Interviewer: We start with a nanobody against a DUF1830 domain-containing protein from an unclassified Leptolyngbya.

Target: MTQILDVLPTRHPHQILCRYSNRSPNLQVVHIANIPHWYFERVVFPHDSLLFAAILGATLEIYGVEGITTLRADSIPCERLQMTPSD

Starting nanobody: QVQLQESGGGLVQPGGSLRLSCAASGLEGVVIRMSWYRQAPGKERELVATTSVISGKTQYADSVKGRFTISRDNAKNTVSLQMNSLKPEDTAVYYCNLEEIYRNELYSYWGQGTQVTVSS

In silico complex, binder last:
């Protein structure tokens, strides 16, 4: 599904593992735009989760689709999405 | 019915340039991404360049960085690929790809392709 041309370098300091959940009934497009030279964009289906690695300091932008327009629904620092070890 | 029409292919000498264009018609949803792919005989189709309609960011395959430029005309739903410093290994059929969200579903459309041949 997702075709990724830009992956993070094999070893990149300050990466964090993140989870974002689309808790809406609508498709969302999410992307990270505040990291130079890094292309990250994904479609997240309704009620589904996205697991991804991000550079520390990255911000995830969330766009919902209504009719023929896209609206930014949220902007979340990826640190707030960082996965914690499960028990 | 969505249709993608590529144009601009042809025969060119090494070091030459071509500009590919792709025009979309019949779109009813929100276009989120437009891309160029290519496929050489006996090889798998590979992504060449992509542009996000939402973020404006672009991405290129390593083999074409610095030589190719993807651009988009929002008003016409047209995406172009400027190809400079062409090499024989760029010989392939080039395909336009477009992704849209329509009625809460994700759709992907492909053109029929345009041949680019780089040969002396």

How does it sit?

Designer: Every structure and outcome here is a computer prediction, not a measurement. Numbering runs sequentially along each chain, without an antibody scheme. In CDR1, V30 and I32 meet the target's hydrophobic V65, I68 and V29, while R33 forms a salt bridge with its E41. CDR2 gathers around target Y39. In CDR3, I101 lies against target L27 and V65, and N104 hydrogen-bonds to the backbone of target P25 and L27.

Interviewer: What does V30L+S52H do to the nanobody?

Designer: Predicted binding is improved, and this variant becomes the parent sequence. L30 keeps valine's contacts with target V65, I68 and T69. H52 gives up serine's hydrogen bond to target E41 and packs against both E41 and Y39. The pose shifts: binder I54 reaches target T70, and binder S55 leaves target H31 to hydrogen-bond with Y39. This variant alone cannot separate the two substitutions.

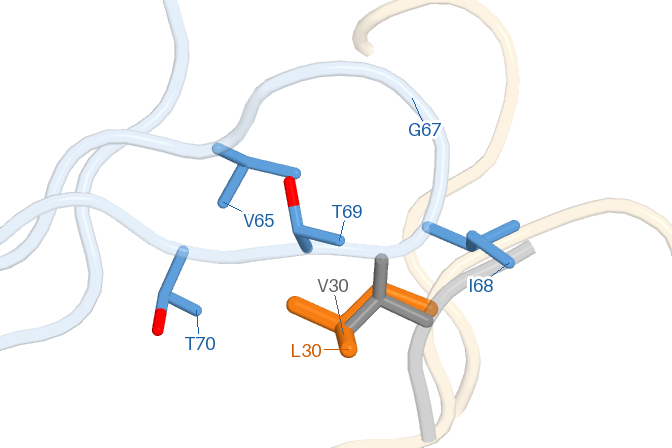
V30L near target V65, I68 and T69, with the old side chain gray, the new one orange and target residues blue. Each close-up shows one of several predicted models, with close polar atoms joined by dashes; the text follows the consensus of the predictions, so the two can differ.

Interviewer: And I32L?

Designer: It improves predicted binding too, so it joins the parent sequence. Either side chain rests on target V29, and binder N104 gains packing against target L27. Leucine branches farther from the backbone and may fit this hydrophobic spot more comfortably, though the contacts barely differ.

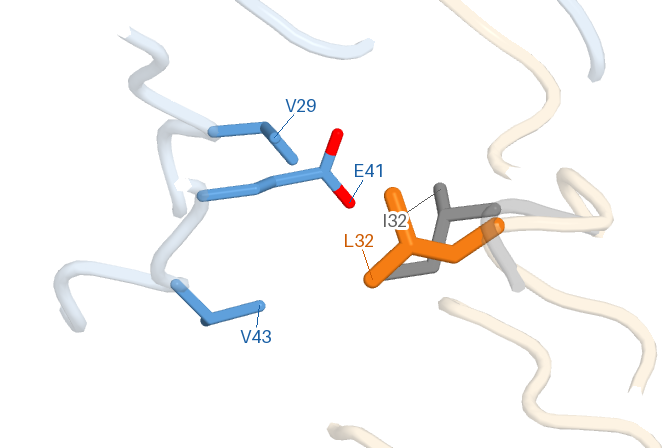
I32L beside target V29, E41 and V43.

Interviewer: What about G29D?

Designer: Predicted binding is sharply reduced. Glycine and aspartate both only graze target G67 and I68, so contacts offer no explanation. CDR1 may need glycine's backbone freedom, or tolerate charge poorly here.

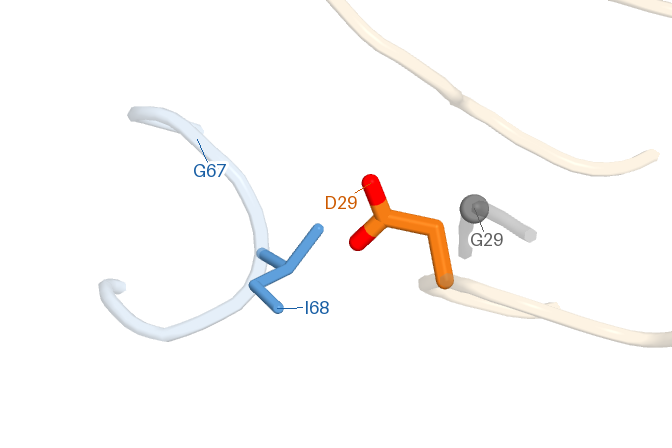
G29D near target G67 and I68.

Interviewer: How does N104A+L106Y fare?

Designer: Predicted binding is greatly reduced, and the variant has no reliable placement on the target. Alanine lacks the amide that suits the backbone of target P25 and L27, while tyrosine adds bulk where leucine only brushes target V43 and F45. Either could be responsible.

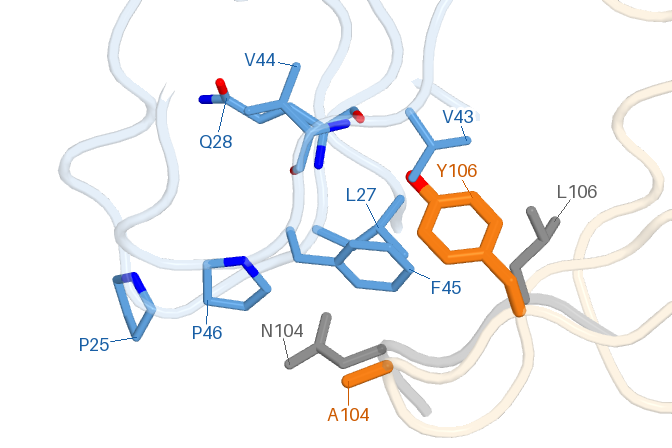
N104A+L106Y laid onto the parent pose, near target P25, L27, V43 and F45.

Interviewer: What happens with H52L+S55V?

Designer: The pair reduces predicted binding heavily. L52 hardly reaches target Y39 and E41, where histidine sits snugly. V55 lacks serine's hydroxyl, loses the hydrogen bond to Y39 and leans on target H31 instead. Both changes loosen contact with the tyrosine, which plausibly matters.

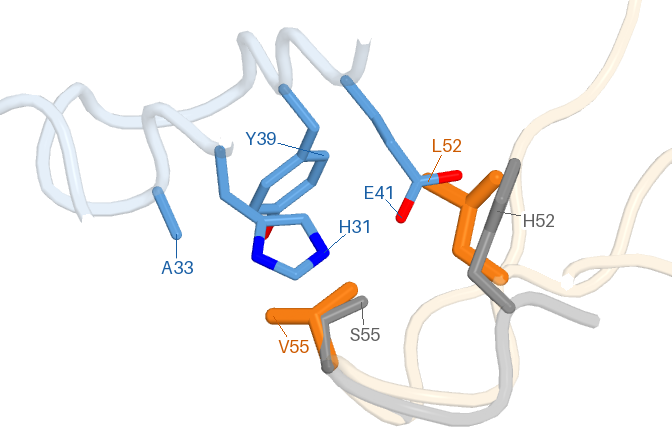
H52L+S55V among target H31, Y39 and E41.

Interviewer: And H52S+K57Y?

Designer: Predicted binding is much reduced. S52 recovers its hydrogen bond to target E41 but no longer packs against it, and Y57 touches target Y39 as lysine does. Binder N104 also loses packing on target L27. Losing the histidine ring or gaining a bulky tyrosine could account for it.

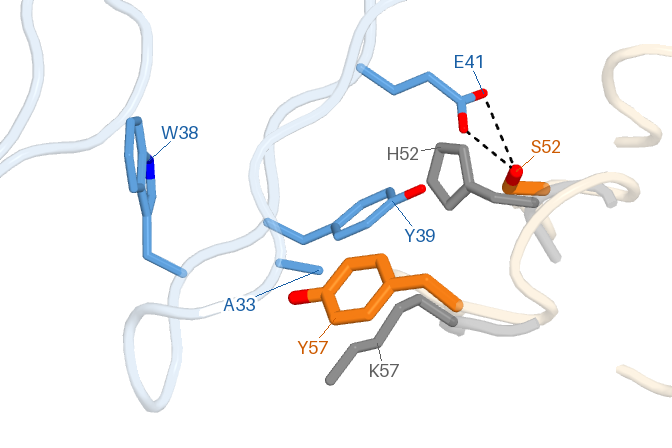
H52S+K57Y near target W38, Y39 and E41.

Interviewer: What does S55V do alone?

Designer: It reduces predicted binding, though less than it does together with H52L. Valine packs against target H31 and Y39 but cannot hydrogen-bond to the tyrosine. I infer that the hydroxyl is worth more than the extra packing, and that H52L carries its own cost.

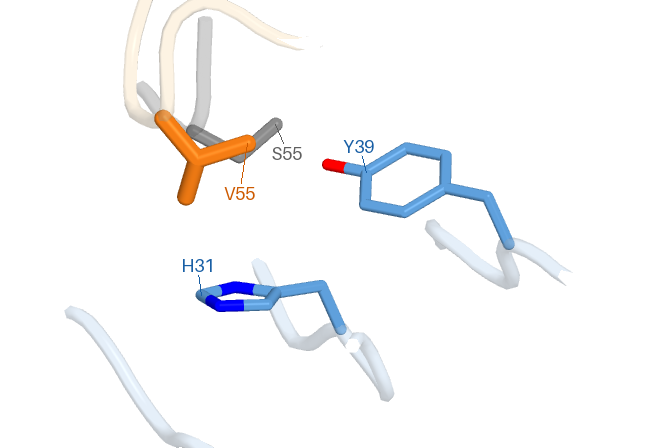
S55V beside target H31 and Y39.

Interviewer: How about I101W+E105F?

Designer: Predicted binding is severely reduced, with no dependable pose. In the parent sequence, I101 fits against target L27 and V65, while E105 skims target L27 and F45. Two large aromatic groups may crowd this surface, but neither can be singled out.

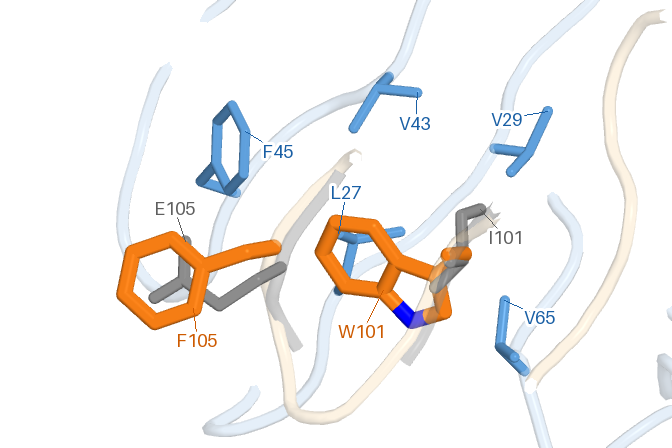
I101W+E105F overlaid on the parent pose, near target L27, F45 and V65.

Interviewer: What comes of L30V?

Designer: Predicted binding is essentially unchanged, and L30 stays. Valine keeps target V65 and I68 but misses T70, which leucine now reaches. Binder N104 loses its packing on target L27, so that contact alone seems not to be decisive. This reversal suggests that S52H supplies most of the gain from V30L+S52H.

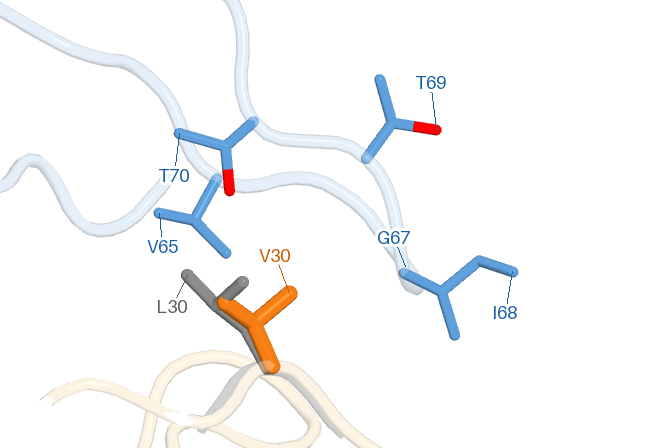
L30V against target V65, I68 and T70.

Interviewer: And L30M?

Designer: It leaves predicted binding about the same, and the parent sequence keeps leucine. Methionine covers the same target residues, V65, I68 and T70. This patch appears to accept hydrophobic side chains of several shapes.

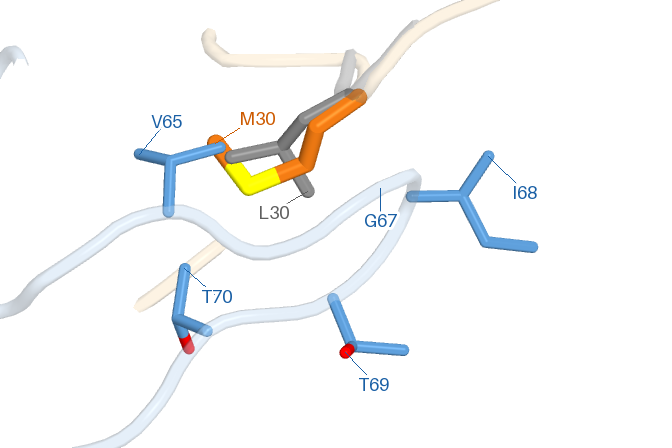
L30M against target V65, I68 and T70.

Interviewer: What is the result of E28D+I101R?

Designer: Predicted binding is drastically reduced, and no trustworthy pose emerges. Binder E28 only grazes target I68, whereas I101 packs against target L27 and V65. Placing a charge against those hydrophobic residues is a likely problem, though E28D may contribute.

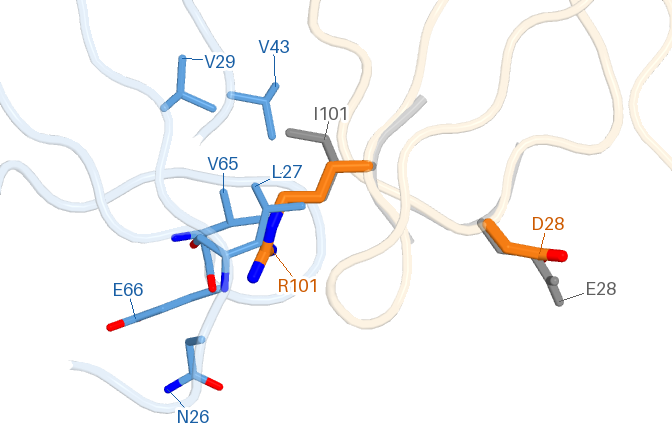
E28D+I101R laid onto the parent pose, with target L27, V29 and V65.

Interviewer: What about L106R?

Designer: Here predicted binding is strongly reduced. Arginine makes closer contact with target V43 than leucine does, while binder N104 loses packing on target L27. A long, charged side chain may suit the hydrophobic V43 and F45 poorly, and may unsettle CDR3.

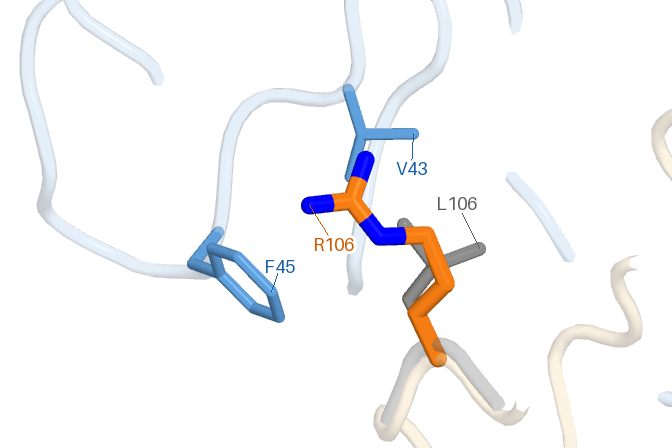
L106R near target V43 and F45.

Interviewer: How does E28D+N104T turn out?

Designer: Predicted binding is reduced by a wide margin. Position 28 still just brushes target I68. T104 loses asparagine's backbone hydrogen bonds and scarcely touches target L27 and F45. That points toward position 104, without clearing E28D.

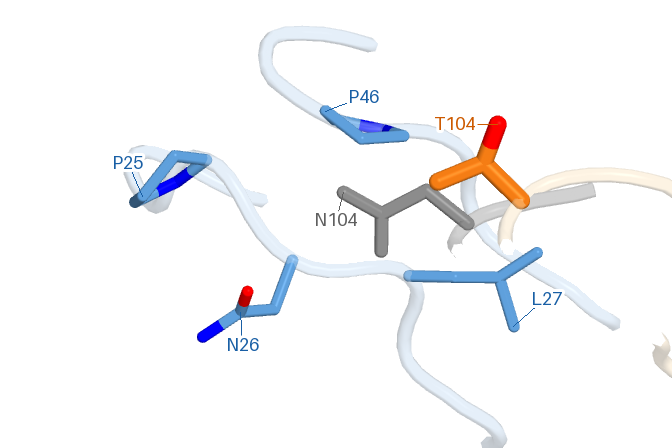
N104T near target P25, N26 and L27.

Interviewer: And I101P?

Designer: It greatly reduces predicted binding. Proline keeps target L27 but loses V65, and binder N104 stops packing on target N26 and L27. The shorter reach and constrained backbone probably disturb how CDR3 lies.

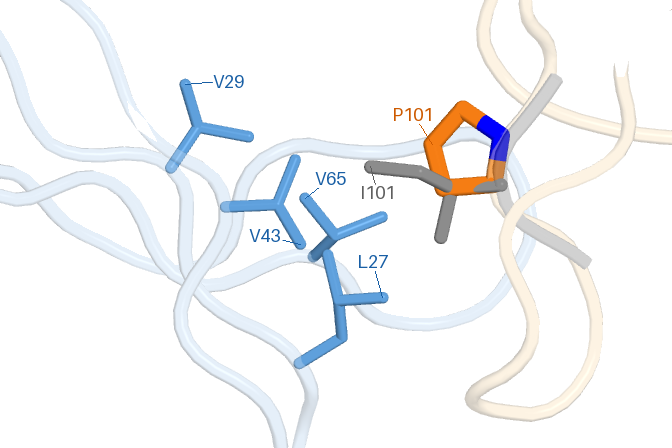
I101P near target L27 and V65.

Interviewer: What does L30P do?

Designer: Predicted binding is reduced. Proline touches target V65, I68 and T70 just as leucine does, so the contacts do not explain it. Since valine and methionine are tolerated, I suspect proline's restriction of the CDR1 backbone.

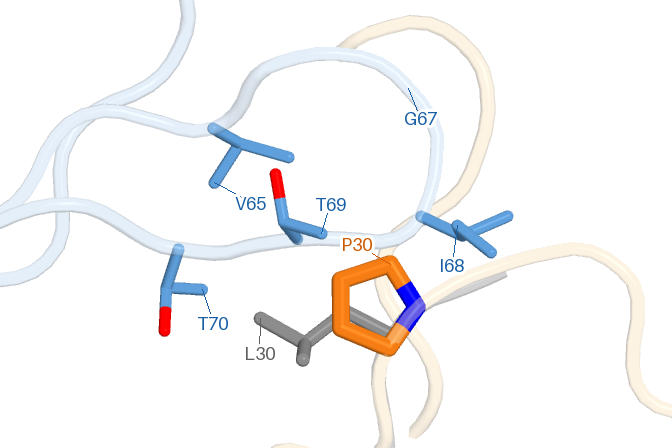
L30P against target V65, I68 and T70.

Interviewer: How about H52D?

Designer: Predicted binding is steeply reduced, and the pose becomes uncertain. Aspartate removes the ring that lies against target Y39 and E41, and would bring a negative charge near that glutamate. Repulsion is plausible, though the result with neutral leucine suggests that shape matters too.

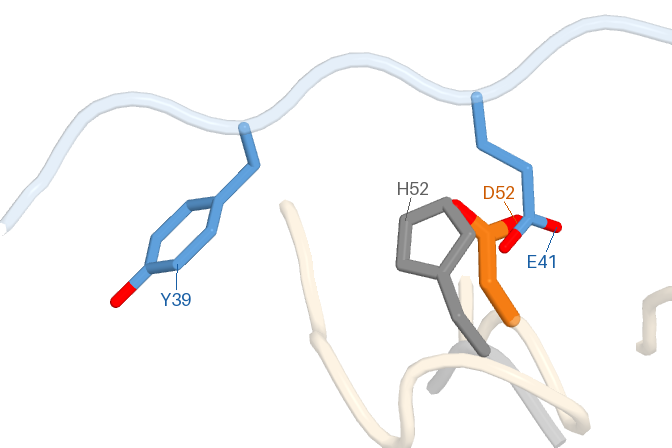
H52D beside target Y39 and E41.

Interviewer: What happens with R33I?

Designer: This substitution reduces predicted binding. The salt bridge to target E41 disappears, isoleucine hardly reaches that residue, and binder N104 loses packing on target L27. The acidic side chain seems to favor a long, positive partner.

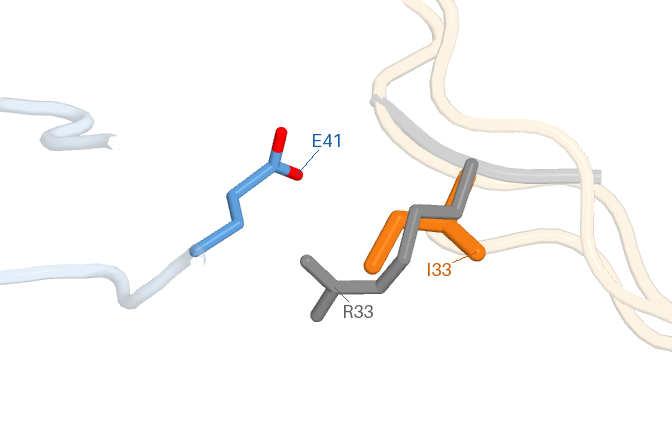
R33I near target E41.

Interviewer: And N104V?

Designer: Predicted binding is very much reduced. Valine touches target P46 instead of N26 and L27, and the hydrogen bonds to the backbone of target P25 and L27 are gone. This single substitution supports the inference that asparagine's amide anchors CDR3, consistent with the alanine and threonine variants.

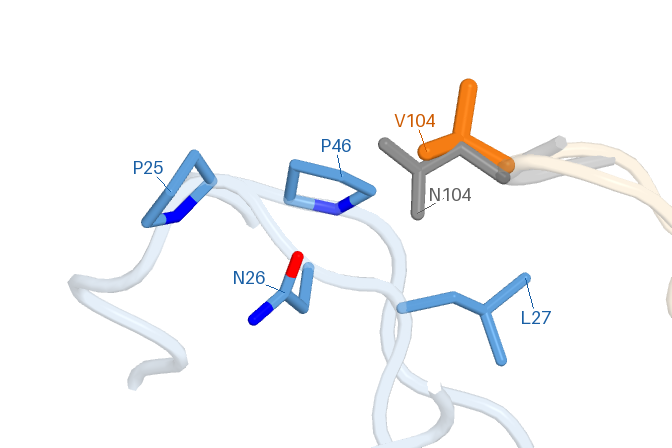
N104V among target P25, N26, L27 and P46.

Interviewer: Which design comes out best overall?

Designer: The one carrying V30L+I32L+S52H. Its predicted binding is greatly improved over the start, with moderate confidence in the modelled interface.

Final nanobody: QVQLQESGGGLVQPGGSLRLSCAASGLEGLVLRMSWYRQAPGKERELVATTHVISGKTQYADSVKGRFTISRDNAKNTVSLQMNSLKPEDTAVYYCNLEEIYRNELYSYWGQGTQVTVSS

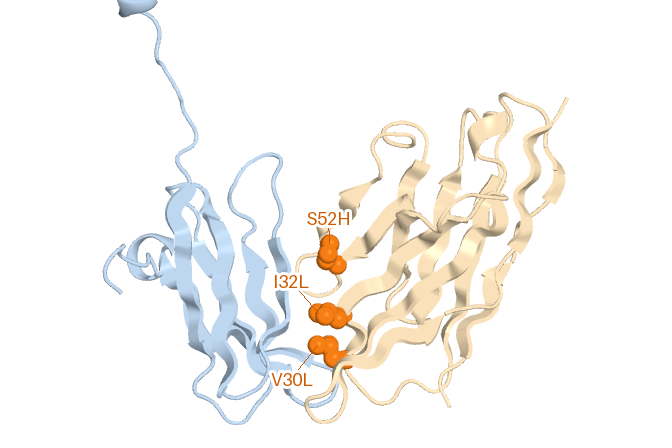
The whole final complex, with the target pale blue, the binder pale orange and side chains that differ from the start as orange spheres.

Interviewer: What does this target want from a binder?

Designer: The predictions favor aliphatic side chains on its hydrophobic surface: leucine at binder 32 against target V29, isoleucine at 101 against target L27 and V65, and leucine, valine or methionine at 30 against target V65 and I68. Around target Y39 and E41, they favor histidine at binder 52, serine's hydroxyl at 55 and arginine's charge at 33. Binder I54, K57 and Q59 add packing, but none is changed on its own. The backbone of target P25 and L27 is best matched by asparagine at binder 104.

The predictions argue against aspartate at binder 29 or 52, proline at 30 or 101, arginine at 106, and replacing the polar partners at 33, 55 or 104 with hydrophobic ones. Large aromatics in CDR3 also look risky, though that evidence comes only from paired substitutions.